Student: The target is bacterial ribosome-binding factor A, with this sequence: MSGHRAERVSDALRAVIAELLAREIKDPRVGMVTLTAVEMTPDLKHARVFFSCLGDDAAHERTLAGLRSARGFIKAQATRQLGLRFAPDITFVFDPSLERAERLAVLLREDDQAHQVNDARVGEPPTDVDAPLAIKPRD

The starting nanobody is: QVQLQESGGGLVQAGGSLRLSCAASGNTSSIGNMGWYRQAPGKEREFVAGIRGGFTNYADSVKGRFTISRDNAKNTVYLQMNSLKPEDTAVYYCAAVGILTPSGYWGQGTQVTVSS

Computed backbone of the complex, before any changes:
Amino acid sequence: MSGHRAERVSDALRAVIAELLAREIKDPRVGMVTLTAVEMTPDLKHARVFFSCLGDDAAHERTLAGLRSARGFIKAQATRQLGLRFAPDITFVFDPSLERAERLAVLLREDDQAHQVNDARVGEPPTDVDAPLAIKPRD
Amino acid sequence: QVQLQESGGGLVQAGGSLRLSCAASGNTSSIGNMGWYRQAPGKEREFVAGIRGGFTNYADSVKGRFTISRDNAKNTVYLQMNSLKPEDTAVYYCAAVGILTPSGYWGQGTQVTVSS
Repeated sequence: MSGHRAERVSDALRAVIAELLAREIKDPRVGMVTLTAVEMTPDLKHARVFFSCLGDDAAHERTLAGLRSARGFIKAQATRQLGLRFAPDITFVFDPSLERAERLAVLLREDDQAHQVNDARVGEPPTDVDAPLAIKPRD
Repeated sequence: QVQLQESGGGLVQAGGSLRLSCAASGNTSSIGNMGWYRQAPGKEREFVAGIRGGFTNYADSVKGRFTISRDNAKNTVYLQMNSLKPEDTAVYYCAAVGILTPSGYWGQGTQVTVSS
């Protein structure tokens, strides 16, 4: 029962941050980012903002740095827009779900090649085991 | 669901230019980020350029030579590649992700080959 308010605020905070990423946060270090979840503590003083991004470890590091650089702005905008009494402390947490989905999609593409074309190089998986994207267009 | 289709790849001499296009179709209203990645043989796929709500970002290796742009009316993203070098040779992939929706999409890839 006490989690309903934190859950509603978490959902609203996620939407606010997404809007800020789309319209206000211009930092070029923020790459191909998506917000996967926001979890607030029941007292609304702390928020974990889970994000995923497409790319290698360097792209993840750059995106994290860009998000951290925008942290003060995000806190101020979220507090104002959501009517919070106190600005929540915000921690950005990497979520590898997009990379996991990409790894699956790459494996499916290699299967299609094996069925369609005489690809003699069998058995070597894609070099990156992270799974970034959920769904890809069929080739 | 979103489908991405790249075009514009090919063979070009060093110092030359190419323009890649990526047309998005399907439920494109959920997409907030589009971009380009590339993968050379034996190497990991690497980020090239991205565009998010009109804000652009680039890998250091292409900054100043490549320009990403977006035509929202056509749901198409472009990569203008100038001053091409042999090390730009790779398969270039279009990618799209939603900022709020944790889903992403890849195109099939287009080969760019830069000869010396």

Tutor: All the structures and binding changes we discuss are a computational model's predictions, not experimental observations.

Student: Numbering sequentially along each chain, what does Leu100Ala in the binder's CDR3 do?

Tutor: It comes out ahead in the prediction and becomes the parent sequence. Leu100 rests against target Arg14 and hydrogen-bonds to it through its own backbone. Alanine gives up the packing but keeps the bond, and the binder shifts so that its Val97 meets target Thr34. A smaller side chain may let the loop settle more comfortably.

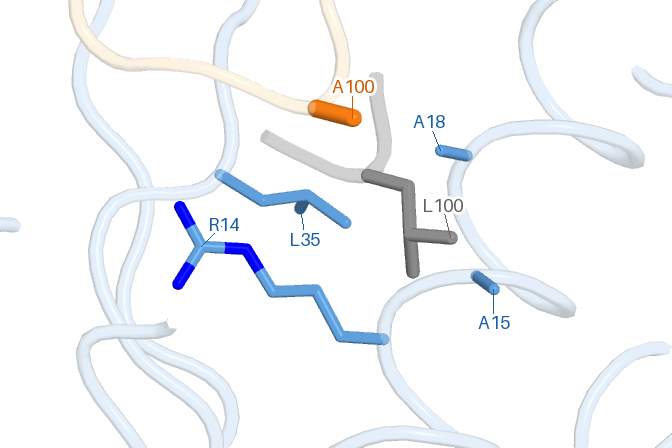
Leu100Ala is shown with the old side chain in gray, the new one in orange, and target Arg14, Ala15, Ala18 and Leu35 in blue. Dashes in these pictures mark polar contacts in a single prediction; the text goes by what most predictions agree on, which may be fewer bonds.

Student: What about Ile99Leu, next door?

Tutor: That is predicted to be tolerated, with no real gain, so the parent sequence stays. Ile99 lies against Ala18, Leu21 and Ala22 on a target helix. Leucine keeps the backbone hydrogen bonds to target Thr34 and Leu35 but loses Ala18, and binder Val97 loses its contact with Thr34. An equally large hydrophobic side chain seems to serve about as well.

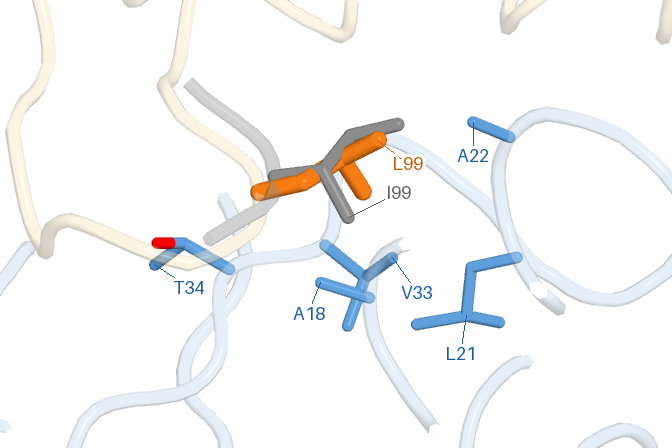
Ile99Leu is shown with target Ala18, Leu21, Ala22, Val33 and Thr34.

Student: How does Gly35His in CDR1 fare?

Tutor: It is predicted to be very damaging. Gly35 only grazes target Met32. Histidine presses against that methionine, but the binder moves: its Tyr37 loses both packing and a hydrogen bond with target Leu54, and its Arg52 no longer packs against target Val30. The ring probably needs more room than this spot offers.

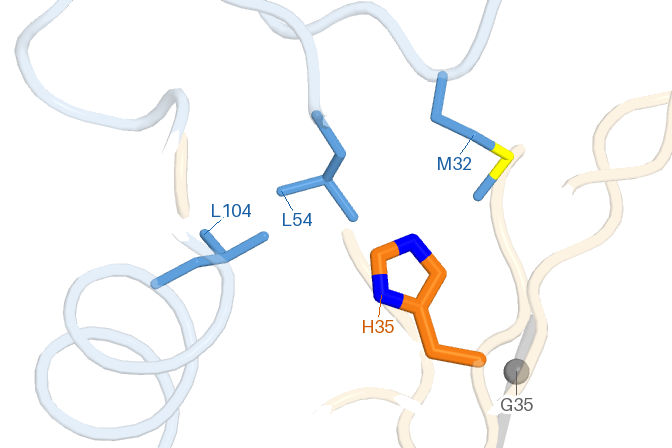
Gly35His is shown with target Met32, Leu54 and Leu104, with the old binder laid onto the new pose.

Student: And Gly35Asn?

Tutor: This variant also comes out far behind in the prediction. Asparagine likewise reaches target Met32 and shifts the pose. Binder Asn33 loses its contact with Met32 and its hydrogen bond to the backbone of target Val33. New bonds to the target backbone at Gly31 and Asp27 apparently do not compensate. Both variants suggest that glycine, which stays, is useful for the space it leaves.

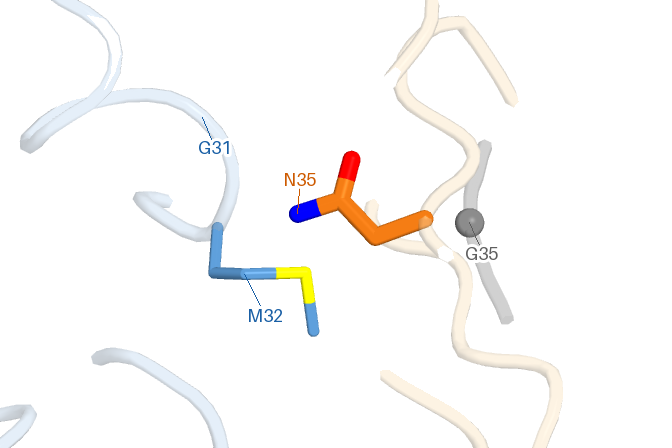
Gly35Asn is shown beside target Gly31 and Met32.

Student: Moving to CDR2, what happens with Phe55Arg?

Tutor: The mutation is computed to be unfavorable. Phe55 spreads across target Arg23, Glu24, Ile25 and Lys26, where a helix runs into a loop. In the altered pose, arginine keeps only Lys26, adding a hydrogen bond to its backbone. That seems a poor exchange for the surface a flat ring covers.

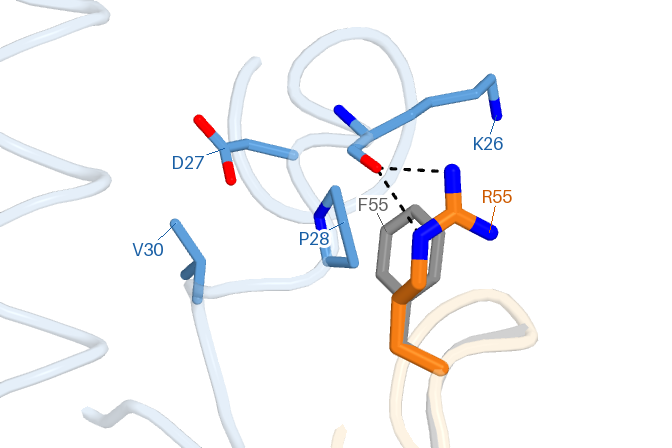
Phe55Arg is shown with target Lys26, Asp27, Pro28 and Val30, with the old binder superimposed on the new pose.

Student: What does Phe55Lys do?

Tutor: It too is predicted to be harmful, so phenylalanine remains. The pose moves again, and lysine touches only target Lys26, without arginine's hydrogen bond. Neither flexible, positively charged chain appears able to replace the ring's broad contact.

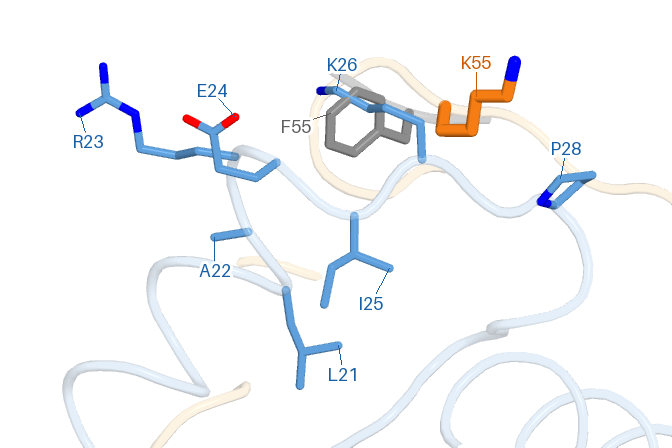
Phe55Lys is shown with the target stretch from Leu21 to Lys26, plus Pro28.

Student: How about Gly53Met, in the same binder loop?

Tutor: It comes out behind the parent sequence in the prediction. Gly53 just brushes target Ala22, whereas methionine leans on target Arg23. The binder shifts, and although its Asn57 gains a hydrogen bond to the target backbone at Pro28, its Asn33 and Arg52 lose theirs at Val33 and Val30. Binder Glu44 also nears the similarly charged target Asp56, while another like-charge pair separates. The added contact may cost more elsewhere than it earns.

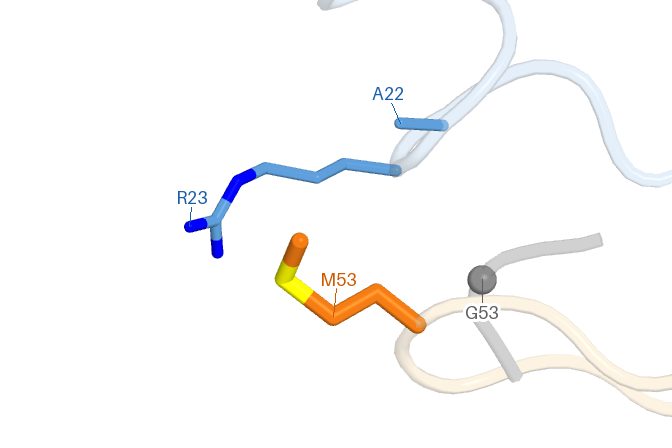
Gly53Met is shown next to target Ala22 and Arg23.

Student: What is the outcome for Asn57Glu, also in CDR2?

Tutor: It is computed to be strongly unfavorable. Asn57 sits against target Pro28. Glutamate instead forms a salt bridge with target Arg62, the pose changes, and binder Phe55 loses target Glu24. A salt bridge need not be a net gain: here it may draw the binder out of a better fit.

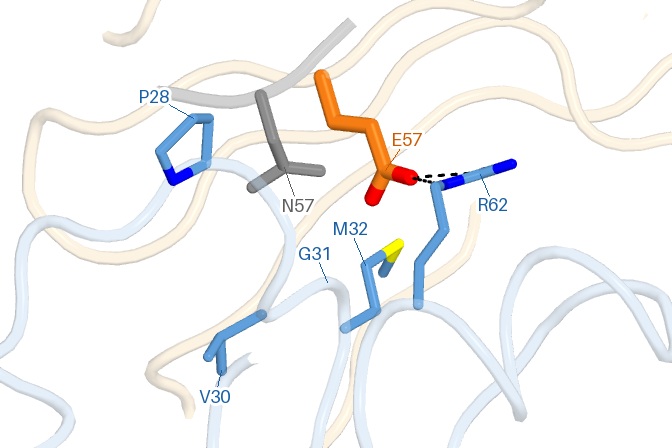
Asn57Glu is shown with target Pro28, Val30, Gly31, Met32 and Arg62.

Student: Back in CDR3, what does Gly104Ala do?

Tutor: It is predicted to be helpful, and joins Leu100Ala in the parent sequence. Gly104 has no consistent contact with the target. Alanine lightly touches target Leu54, Leu98 and Glu102, and binder Trp106 gains a hydrogen bond to Glu102. The methyl group may fill a small gap, or steady the loop, since alanine's backbone is less flexible than glycine's.

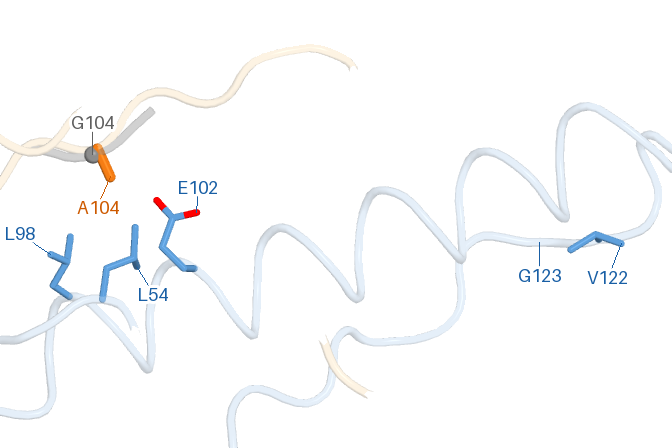
Gly104Ala is shown with target Leu54, Leu98, Glu102, Val122 and Gly123.

Student: And Gly53Val on that new parent sequence?

Tutor: The prediction puts it far behind. Glycine's faint contact with target Ala22 gives way to packing against Arg23, as with methionine, and the binder moves. Its Phe55 trades target Arg23 for Asp27, its Arg52 loses packing with target Leu21, and its Phe47 leaves target Met32, though its Ala104 gains a firmer contact with target Leu98. Both a flexible and a branched side chain at 53 seem to displace the neighbors, so glycine stays.

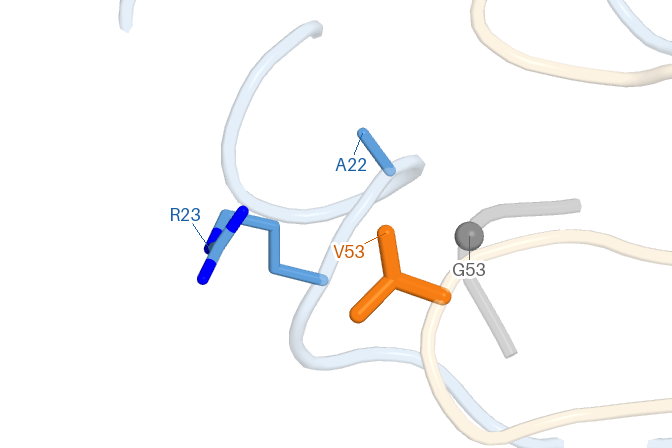
Gly53Val is shown beside target Ala22 and Arg23.

Student: What about Asn33Thr in CDR1?

Tutor: That mutation is predicted to be harmful. Both residues lie against target Met32, but only asparagine hydrogen-bonds to the backbone of target Val33. Elsewhere, binder Asn57 rearranges its contacts and binder Ala104 sits closer to target Leu54 and Leu98. The missing bond is the likeliest cause, as threonine's hydroxyl has less reach than asparagine's amide.

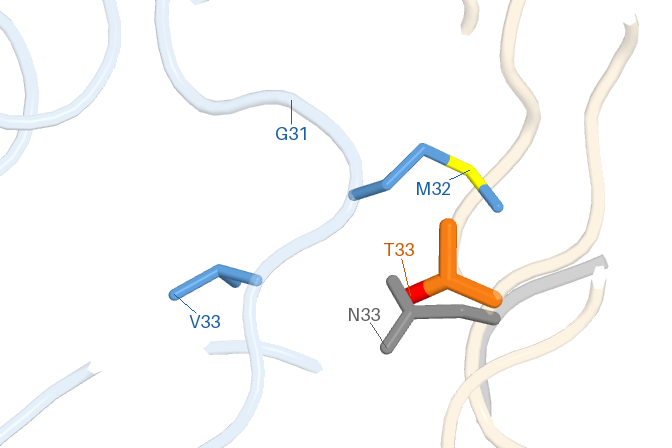
Asn33Thr is shown with target Gly31, Met32 and Val33.

Student: Returning to binder position 100, how does Ala100Gly do?

Tutor: It is computed to be unfavorable, so alanine is kept. Both residues make the same backbone hydrogen bond to target Arg14, and the contacts do not explain the difference. Perhaps glycine loosens the loop, while alanine avoids both that flexibility and leucine's bulk.

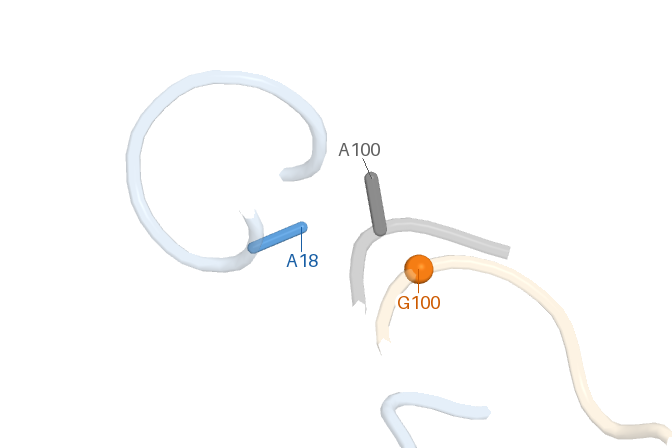
Ala100Gly is shown near target Ala18.

Student: What happens with Asn57Thr?

Tutor: It is predicted to be harmless but no improvement, leaving the parent sequence unchanged. In this parent, Asn57 hydrogen-bonds to the backbone of target Val30 and touches Gly31. Threonine keeps both, and adds packing and a hydrogen bond at target Pro28. Extra contacts thus need not mean stronger predicted binding. Taken with the glutamate variant, this suggests the site suits a short, neutral, polar side chain.

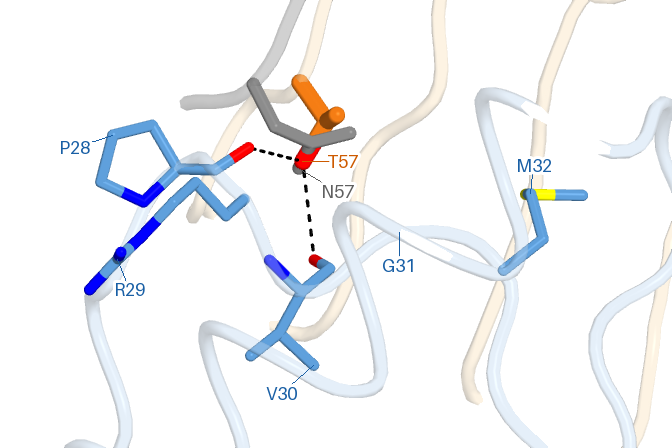
Asn57Thr is shown with the target residues from Pro28 to Met32.

Student: And Ile99Val in CDR3?

Tutor: It is predicted to be highly damaging. Valine still touches target Ala18 and Leu21, keeps the backbone pairing with Leu35 and even adds a hydrogen bond to Thr34, but it no longer reaches Ala22. The pose shifts, and binder Asn57 loses target Gly31. Leucine keeps Ala22 and is tolerated, so reaching that part of the helix may be what matters.

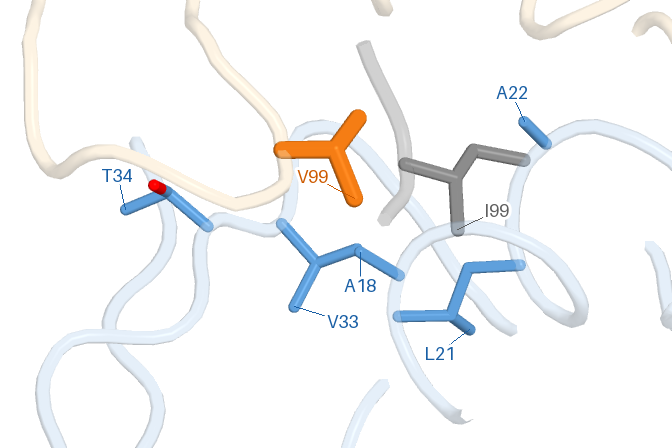
Ile99Val is shown with target Ala18, Leu21, Ala22, Val33 and Thr34.

Student: What does Val97Leu do in the same loop?

Tutor: It is predicted to be advantageous and is carried forward. Val97 contacts target Met32, Thr34 and Leu54. Leucine keeps these and extends to Val33 on the target's strand. Binder Asn57 loses its contacts with target Val30 and Gly31, but fuller coverage of this largely hydrophobic patch plausibly outweighs that.

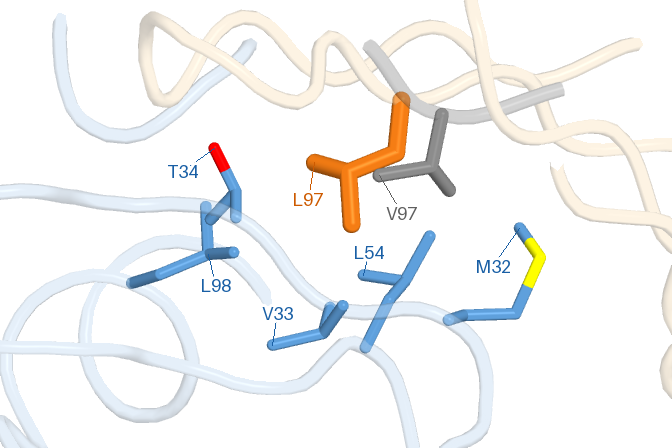
Val97Leu is shown with target Met32, Val33, Thr34, Leu54 and Leu98.

Student: Which design is best overall?

Tutor: The one combining Val97Leu, Leu100Ala and Gly104Ala, all in CDR3. It comes out far ahead of the starting nanobody in the prediction, and its interface is modelled with confidence.

Its sequence is: QVQLQESGGGLVQAGGSLRLSCAASGNTSSIGNMGWYRQAPGKEREFVAGIRGGFTNYADSVKGRFTISRDNAKNTVYLQMNSLKPEDTAVYYCAALGIATPSAYWGQGTQVTVSS

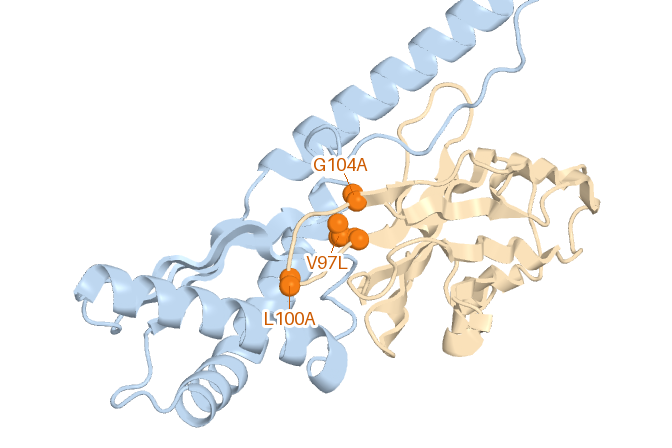
The whole final complex is shown with the target in pale blue, the binder in pale orange, and side chains that differ from the start as orange spheres.

Student: So what does this target want from a binder?

Tutor: The predictions favor a CDR3 whose backbone, from 98 to 101, hydrogen-bonds to target Thr34, Leu35 and Arg14, with well-sized hydrophobic side chains around it. That means leucine at 97 against target Met32, Val33 and Leu54, isoleucine or leucine at 99 reaching target Ala22, and alanine at both 100 and 104.

Outside CDR3, they favor binder Asn33 bonding to the target backbone, Phe55 covering target Arg23 through Lys26, and asparagine or threonine at 57. Binder Arg52 also bonds to the target backbone between Leu21 and Gly31, and framework Tyr37 and Trp106 lie against target Leu54, although no variant tests those residues.

The predictions disfavor replacing the binder's glycines at 35 and 53 with bulkier residues, putting a positive chain at 55 or glutamate at 57, and shortening the reach at 33 or 99. They also disfavor trimming 100 all the way to glycine. A new contact is generally computed to be a poor bargain when it dislodges established ones.